Nanobody design against a PqqD family protein

An arginine on one of the target's helices brings a positive charge to the edge of an otherwise oily, aromatic patch. The target is a PqqD family protein from Marinomonas mediterranea, and the binder is a nanobody. Every structure and outcome here comes from computational prediction rather than measurement.

Target sequence: MNKVEKIDSSDRWIRCEGVLESELNDQLILMDIEKGFYFGLSGVSKVIWDCLESPSSIYDICSRMTTIYDVDHVKCENDVERFIKSLANRKLIREER

Starting nanobody: QVQLAETGGGLVQPGGARTLSCAASESISSISPLGWYRQAPGKPRELVAEIILEDFIGYGDSLKGRFTISRDNAANTVNLQMNNLAPEDTALYYCNARIWIRGSFKDYWGQGTQVTVSS

Here is the predicted structure of the unmutated complex.
């Protein structure tokens, strides 16, 4: 099925339920027991994941990212959008509207 | 378009170790997600490991922590270190790159390299 997805930078995203978290050293470990995957996050990825504890838009995430890192806002939005799509594809996050 | 070439497969004894390498025709520093999949005869292709974004790495949990994915920018390769190999790890291992183009990912695959663990 082809879908025309309209990505509004104000759409909000939040972590899915059922993802277990544990810290090990400087990494956050995410486990999806039902799908049989685990992921390690650190650095930039962990900052983005922390934002998603509460409903957050790409705009919200980039606003935080540009206060922490010296990064161009347009590039940040593109990179964060790509990251959000990857997380959603792995069903680690979902849209909340 | 990116071209991917896997190397490092072959026959290995149980308990052995092996490193697979995936060479890319473009700089891997600009490619993500980038990862390894495998397919055993009669089974669906499954994720082994992937680098989604610089510090976001996933693994299939059935691997019991025996496999490690890493990026070697100097060699322009993505590597899979496999330890304590067992017959169930016998499979054709594929390198995969997903390139973000105008709001969607396009998948690129290598031709695969066979790893066979003797039983």
């Amino acid at each position: 099925m082809n879908k025309v997805e309209k990505i509004d930078s104000s759409d909000r995203w939040i972590r899915c339920e059922g993802v277990l978290e544990s810290e090990l050293n400087d990494q956050l470990i995410l486990m999806d027991i039902e799908k049989g995957f685990y992921f390690g996050l650190s650095g930039v990825s962990k900052v983005i994941w922390d934002c998603l504890e509460s409903p957050s838009s790409i705009y919200d995430i980039c606003s935080r990212m540009t206060t922490i890192y010296d990064v161009d806002h347009v590039k940040c939005e593109n990179d964060v959008e790509r990251f959000i799509k990857s997380l959603a594809n792995r069903k680690l996050i979902r849209e909340e509207r | 378009q990116v071209q991917l070439a896997e190397t490092g497969g072959g026959l290995v004894q149980p308990g052995g170790a092996r490193t697979l390498s995936c060479a890319a025709s473009e700089s891997i520093s600009s490619i993500s997600p980038l990862g390894w999949y495998r397919q055993a005869p009669g089974k669906p292709r499954e994720l082994v490991a992937e680098i989604i974004l610089e510090d976001f790495i996933g693994y299939g949990d059935s691997l019991k922590g025996r496999f490690t994915i890493s990026r070697d920018n100097a060699a322009n390769t993505v590597n899979l270190q496999m330890n304590n190999l067992a017959p169930e790890d016998t499979a054709l291992y594929y390198c995969n790159a997903r390139i973000w183009i105008r709001g969607s990912f396009k998948d690129y695959w290598g031709q695969g390299t066979q790893v066979t663990v003797s039983s």

Numbering runs sequentially along each chain, without an antibody scheme. The arginine is target R90, and the patch includes target F39, L41, F83 and L87. At the start, the binder's CDR2 loop covers this patch and makes backbone hydrogen bonds along target residues 38 to 42, while CDR3 meets the helix bearing target R82 and K85. Each candidate is compared with the parent sequence, meaning the best design so far. All changes are in the binder.

1. Problem: L53I and D55K both lie in CDR2, where L53 touches target F83 and D55 bonds backbone to backbone with target S42. Is the candidate predicted to bind more strongly, more weakly or the same? Solution: Much more weakly. No reliable binding geometry emerges. Either the charge reversal or the altered branching could unsettle the loop.

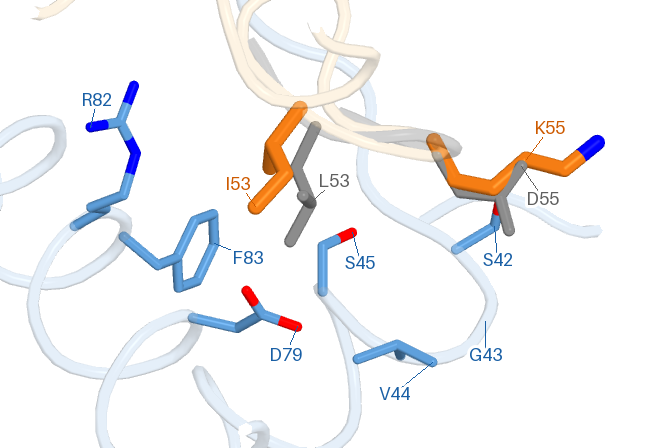
L53I and D55K near target S42 and F83, with old side chains gray, new ones orange and target residues blue. These views use one predicted model apiece and draw its polar contacts as dashes; the text goes by what most predictions agree on, which may be fewer bonds.

2. Problem: D55N neutralizes the aspartate beside target S42, and Y59R replaces a CDR2 ring lying against target Y38. Is this an upgrade? Solution: No, a large predicted downgrade, with the binder's placement left uncertain. Losing the aromatic contact may matter, as may the shift toward positive charge.

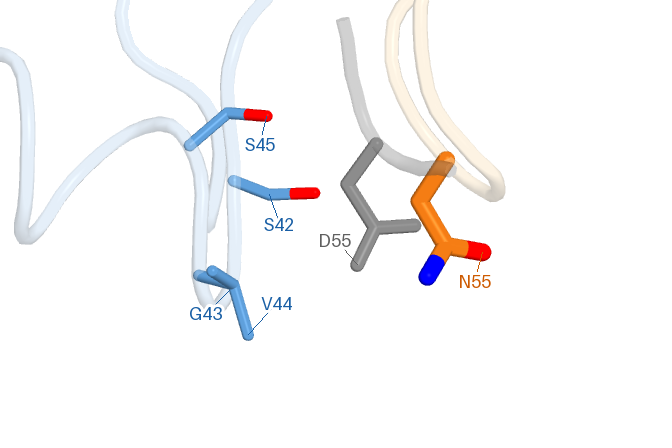
D55N by target S42 to S45, overlaid on the parent's pose.

3. Problem: S32L enlarges a CDR1 residue that grazes target R82, and D55S shortens the side chain against target S42. Is the candidate a poorer binder than the parent sequence? Solution: Yes, far poorer in the prediction, which gives no dependable complex. Leucine may crowd the helix, or serine may support CDR2 less well.

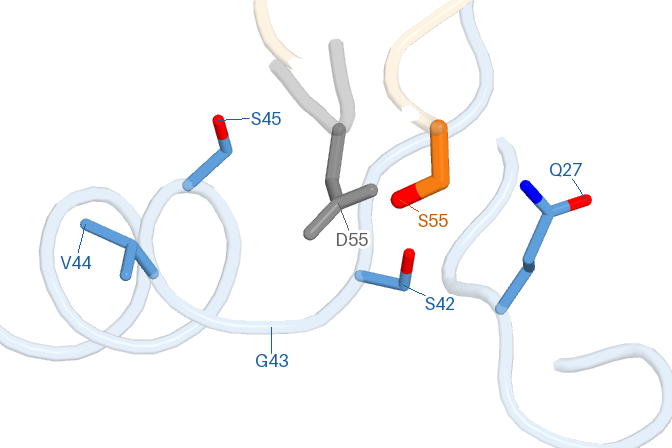
D55S near target Q27 and S42 to S45, overlaid on the parent's pose.

4. Problem: In CDR2, I52 rests against target F39 and F83, and the I57 backbone bonds to target G40. What is the verdict on I52P with I57F? Solution: Highly detrimental to predicted binding, with no trustworthy pose. Proline lacks a backbone NH and restricts the chain, so it may distort the loop, though the new ring could also contribute.

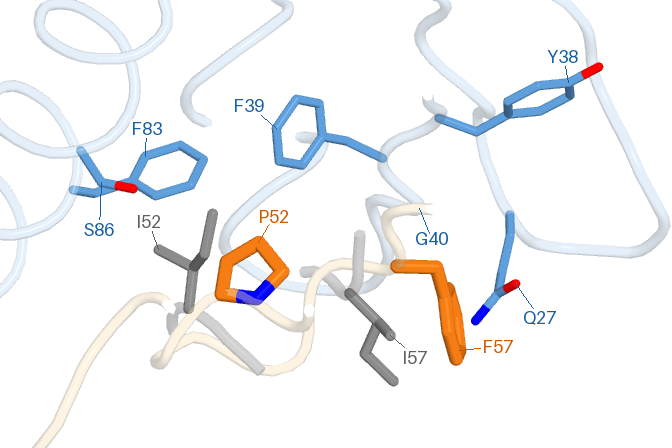
I52P and I57F around target F39, G40 and F83.

5. Problem: F56 in CDR2 contacts target F39, L41, S45, F83 and L87, while W100 in CDR3 lies against target R82 and K85. Do F56L and W100S improve recognition? Solution: No, predicted recognition worsens sharply, and the docking is uncertain. Removing both rings probably sacrifices too much buried surface.

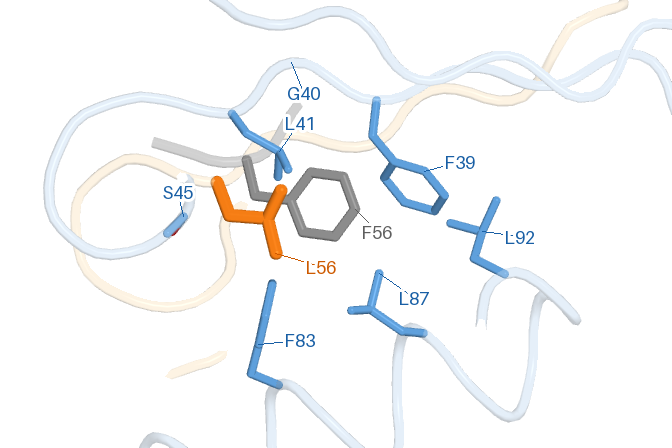
F56L among target F39, L41, F83 and L87.

6. Problem: I57T puts a hydroxyl on the residue whose backbone bonds to target G40. Which bin does it belong in: stronger, weaker or unchanged? Solution: Weaker, the prediction says, and no convincing pose remains. Threonine can make the same backbone bond, so the contacts do not explain the loss.

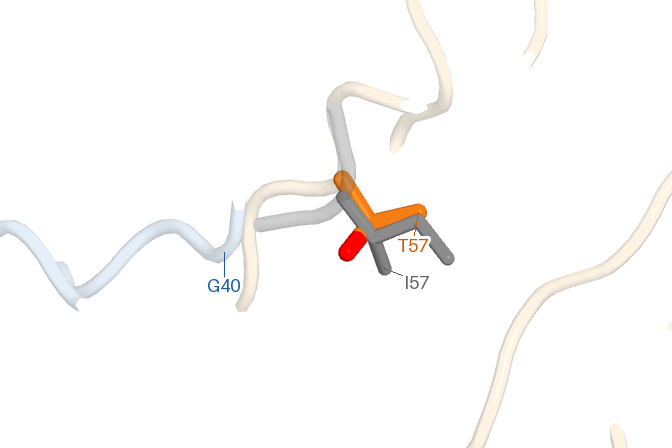
I57T beside target G40.

7. Problem: D55E and I57L alter the residues whose backbones pair with target S42 and G40. Is the candidate an upgrade? Solution: No, a steep computed downgrade, without a well-defined complex. Both changes conserve chemical character, which suggests that side-chain shape matters in this stretch.

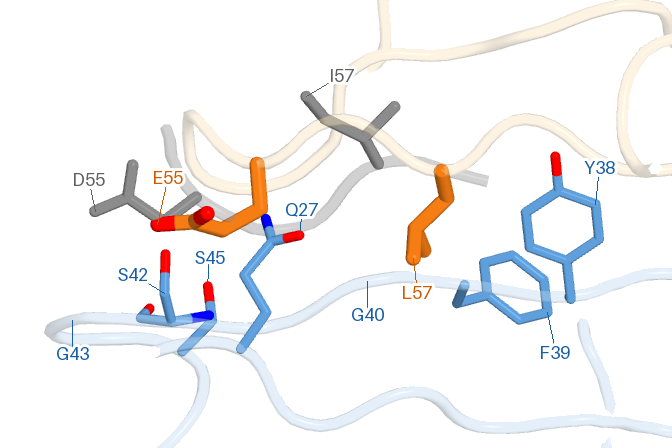
D55E and I57L near target S42 and G40, overlaid on the parent's pose.

8. Problem: F56L shrinks the residue in the target's oily patch, and F105K replaces a CDR3 ring touching target R82. Is this a poorer binder? Solution: Yes, it is predicted to be much poorer and cannot be placed reliably. Lysine may be repelled by the arginine, or leucine may fit the patch badly.

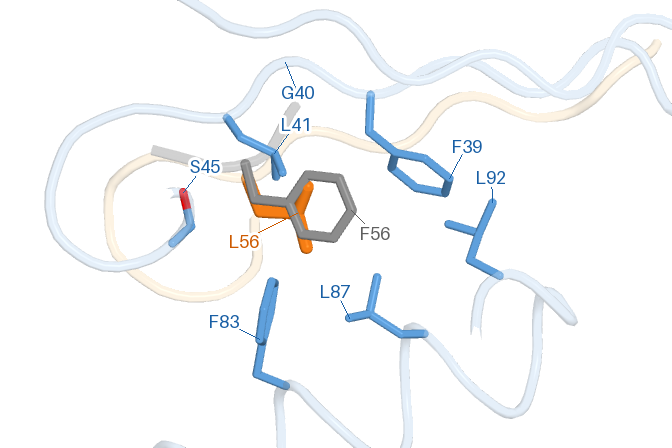
F56L facing target F39, L41, F83 and L87.

9. Problem: F56M puts a flexible chain in the oily patch, and R98E reverses a CDR3 charge close to target R90. What is the verdict? Solution: Highly beneficial in the prediction, and this becomes the parent sequence. E98 forms salt bridges with target K3 and R90, M56 keeps the four hydrophobic partners of F56, and binder E50 and I52 settle against R90. Turning repulsion into attraction is the likeliest cause, although neither change is tested alone.

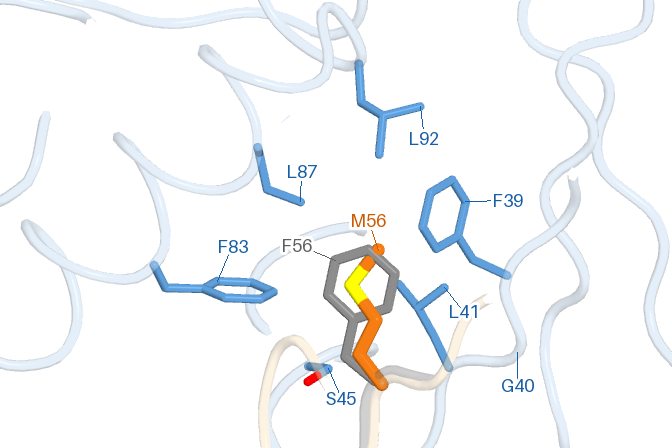
F56M amid target F39, L41, F83 and L87.

10. Problem: I31 in CDR1 has no consistent contact with the target. Does I31K improve recognition? Solution: Yes, predicted recognition improves, and the change is carried forward. K31 lies against target D79, and binder E50 gains contact with target F39. Reaching an acidic neighbor apparently outweighs the nearby positive charge of target K75 and a lost hydrogen bond between binder W100 and target N78.

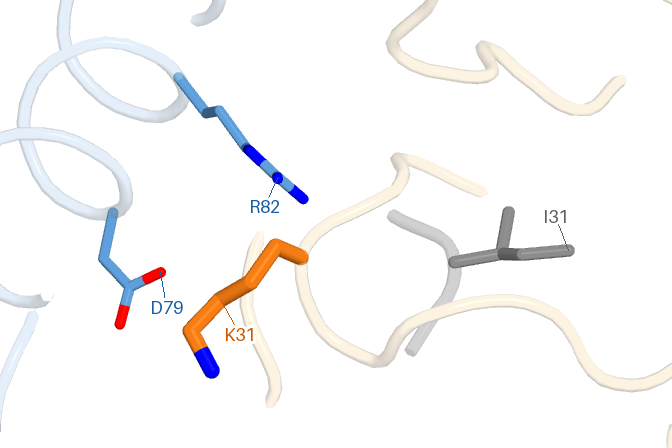
I31K near target D79 and R82, with the old binder overlaid on the new pose.

11. Problem: E50 in CDR2 touches target F39 and forms a salt bridge with target R90. Does E50W make a stronger, weaker or equal binder? Solution: A far weaker one by prediction, with no credible docking. Tryptophan cannot supply the negative charge and is probably too bulky here.

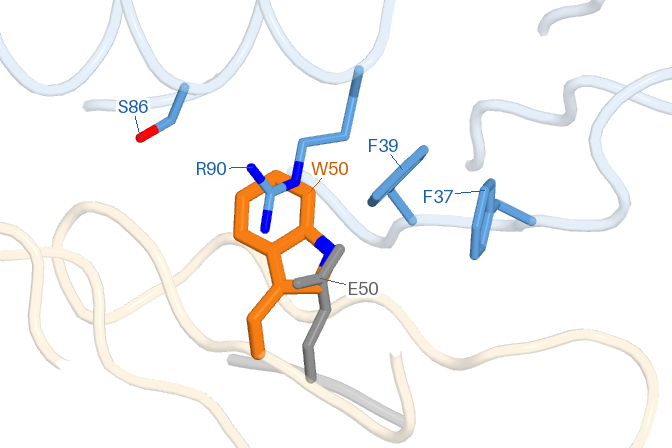
E50W near target F37, F39 and R90.

12. Problem: D55 now nestles against target residues 42 to 45, with hydrogen bonds to S42, V44 and S45, while F105 touches target R82, K85 and S86. Is D55E with F105L an upgrade? Solution: No, a major predicted downgrade. E55 loses part of the bonding to S45, and L105 gives up all three helix contacts and only brushes target N89. Aspartate's shorter reach and phenylalanine's broad face both seem to fit better.

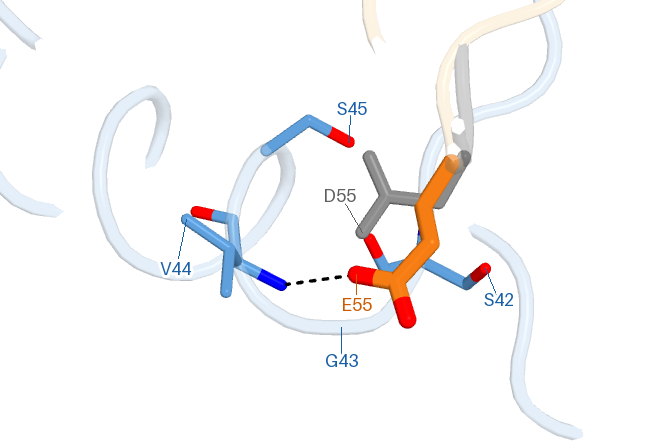
D55E against target S42, G43, V44 and S45.

13. Problem: L53 contacts target V44, S45 and F83, and I57 pairs with the backbone of target G40. Do L53T and I57T give a poorer binder? Solution: No, a better one in the prediction, and both enter the parent sequence. T53 hydrogen-bonds to S45 and still touches F83, while T57 keeps its backbone bond. Binder D55 loses backbone-mediated bonds with S45, and E50 leaves target F39. Since I57T alone hurt an earlier parent, T53 is the more plausible source of the gain.

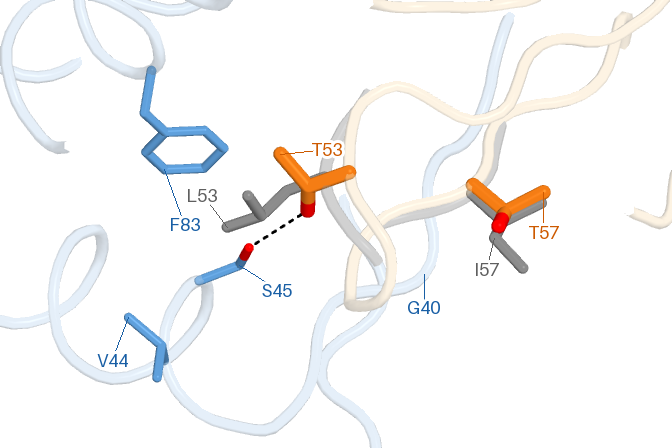
L53T and I57T near target S45, F83 and G40.

14. Problem: G58 in CDR2 skims target Y38 and F39, and E98 bridges target K3 and R90. What is the verdict on G58N with E98V? Solution: Very detrimental, as computed, with no secure pose. Valine cannot form either salt bridge, and asparagine may not fit where glycine does.

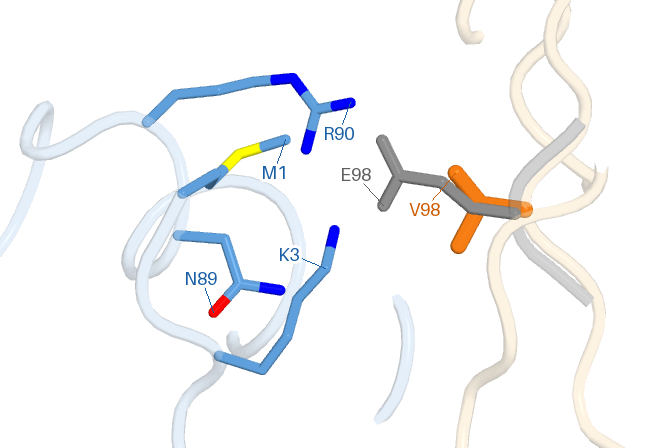
E98V near target K3 and R90, overlaid on the parent's pose.

15. Problem: D55 bonds to the backbones of target S42 and V44, and D107 in CDR3 forms a salt bridge with target K3. Do D55L and D107N improve recognition? Solution: No, modelled recognition worsens. L55 keeps the S42 bond and touches target G43 but loses the V44 bond, and N107 makes no lasting contact. Removing these acidic groups probably costs more than small packing shifts elsewhere repay.

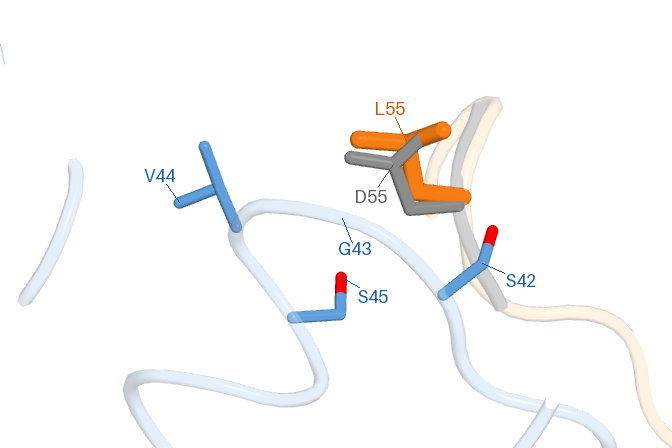
D55L alongside target S42, G43 and V44.

16. Problem: E98G removes the side chain bridging target K3 and R90, and G103D alters a CDR3 glycine whose backbone bonds to target K85. Is binding stronger, weaker or unchanged? Solution: Much weaker, according to the prediction. G98 loses contact, D103 meets target K6 instead of K85, and binder F105 moves from target R82 and K85 to K3. CDR3 appears to slip without its anchors.

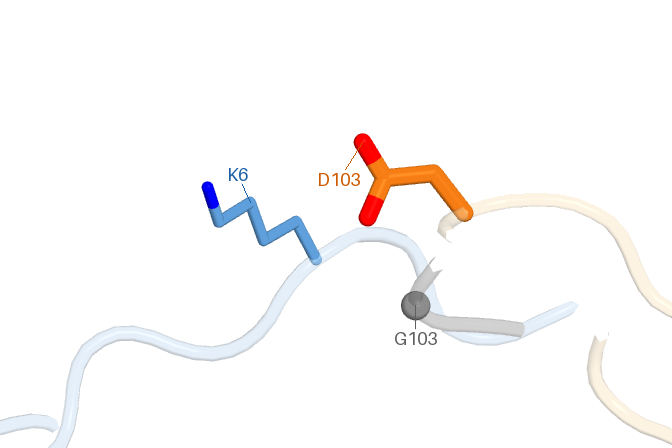
G103D next to target K6.

17. Problem: P33 in CDR1 rests against target R90, while T53 bonds to target S45 and touches F83. Is P33F with T53A an upgrade? Solution: No, a severe predicted downgrade that leaves the binding mode unresolved. Alanine lacks the hydroxyl, and phenylalanine may crowd the arginine.

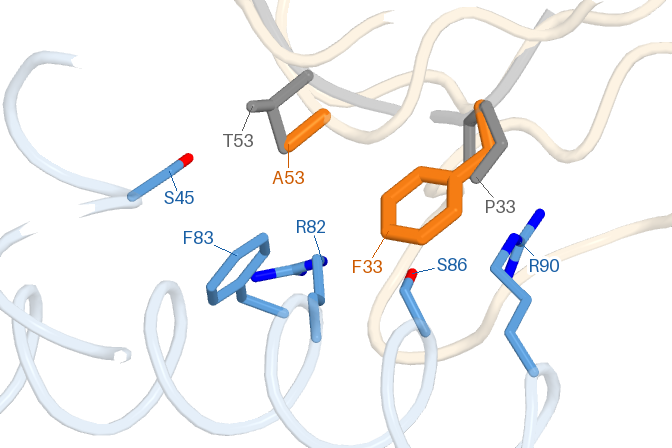
P33F and T53A near target R90 and S45, overlaid on the parent's pose.

18. Problem: K31G and P33Y replace the CDR1 residues touching target D79 and R90, respectively. Is this a poorer binder? Solution: Yes, it is expected to be far poorer. G31 loses contact, Y33 lies against target S86, and binder E98 loses its salt bridge to R90. The large ring may disturb the charge pairing around that arginine.

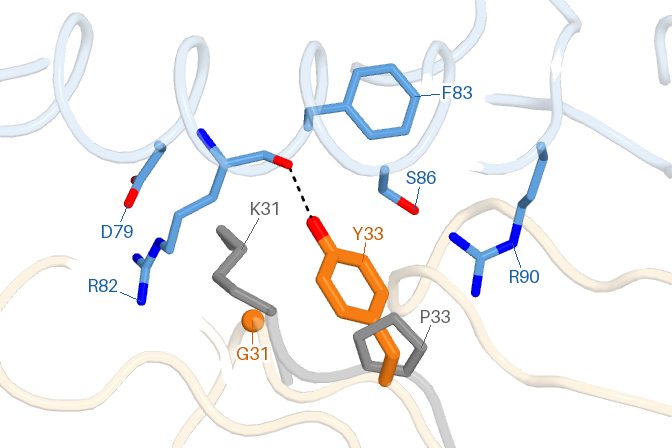
K31G and P33Y near target D79, S86 and R90.

19. Problem: E50Q neutralizes a salt-bridge partner of target R90, and G58F adds a ring where glycine just reaches target Y38 and F39. What is the verdict? Solution: Strongly detrimental to predicted binding, with no dependable geometry. The lost charge, crowding against the target's strand, or both may be responsible.

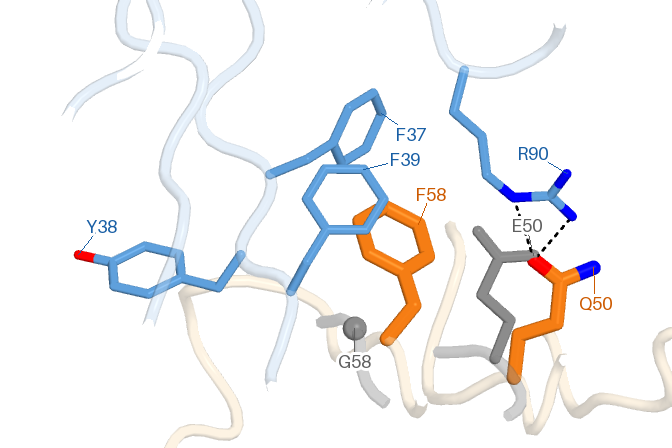
E50Q and G58F around target Y38, F39 and R90.

The best design overall is candidate 13, which carries I31K, L53T, F56M, I57T and R98E. Its modelled interface is confident, and it is predicted to bind far better than the starting nanobody.

Final nanobody: QVQLAETGGGLVQPGGARTLSCAASESISSKSPLGWYRQAPGKPRELVAEIITEDMTGYGDSLKGRFTISRDNAANTVNLQMNNLAPEDTALYYCNAEIWIRGSFKDYWGQGTQVTVSS

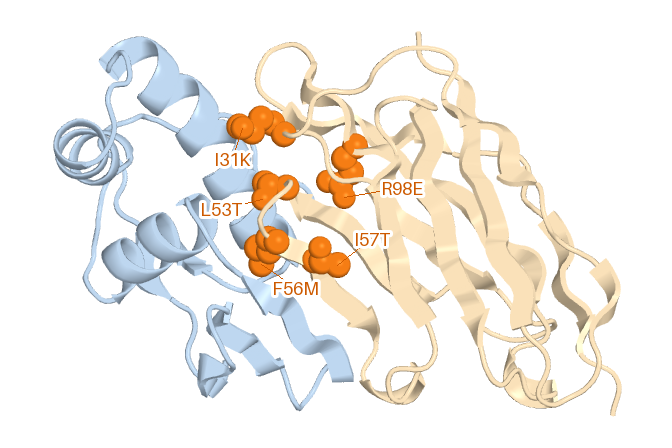
The final complex, with the target pale blue, the binder pale orange and the changed side chains as orange spheres.

The predictions favor a binder that meets the target's positive charges with acids: E50 and E98 for target R90, and E98 and D107 for target K3. They also favor a hydrophobic center, with binder M56 among target F39, L41, F83 and L87 and binder I52 alongside. Around it, the backbones of binder residues 55, 57, 59 and 61 bond to target S42, G40, Y38 and G36.

At the edges, the preferred binder residues are aspartate at 55 for the start of the target helix at V44, threonine at 53 for target S45, lysine at 31 for target D79, and aromatic rings at 100 and 105 against target R82 and K85. The predictions discourage placing positive charge near target R90, removing its acidic partners, or enlarging binder P33, G58 and G103, although most of these preferences rest on paired changes.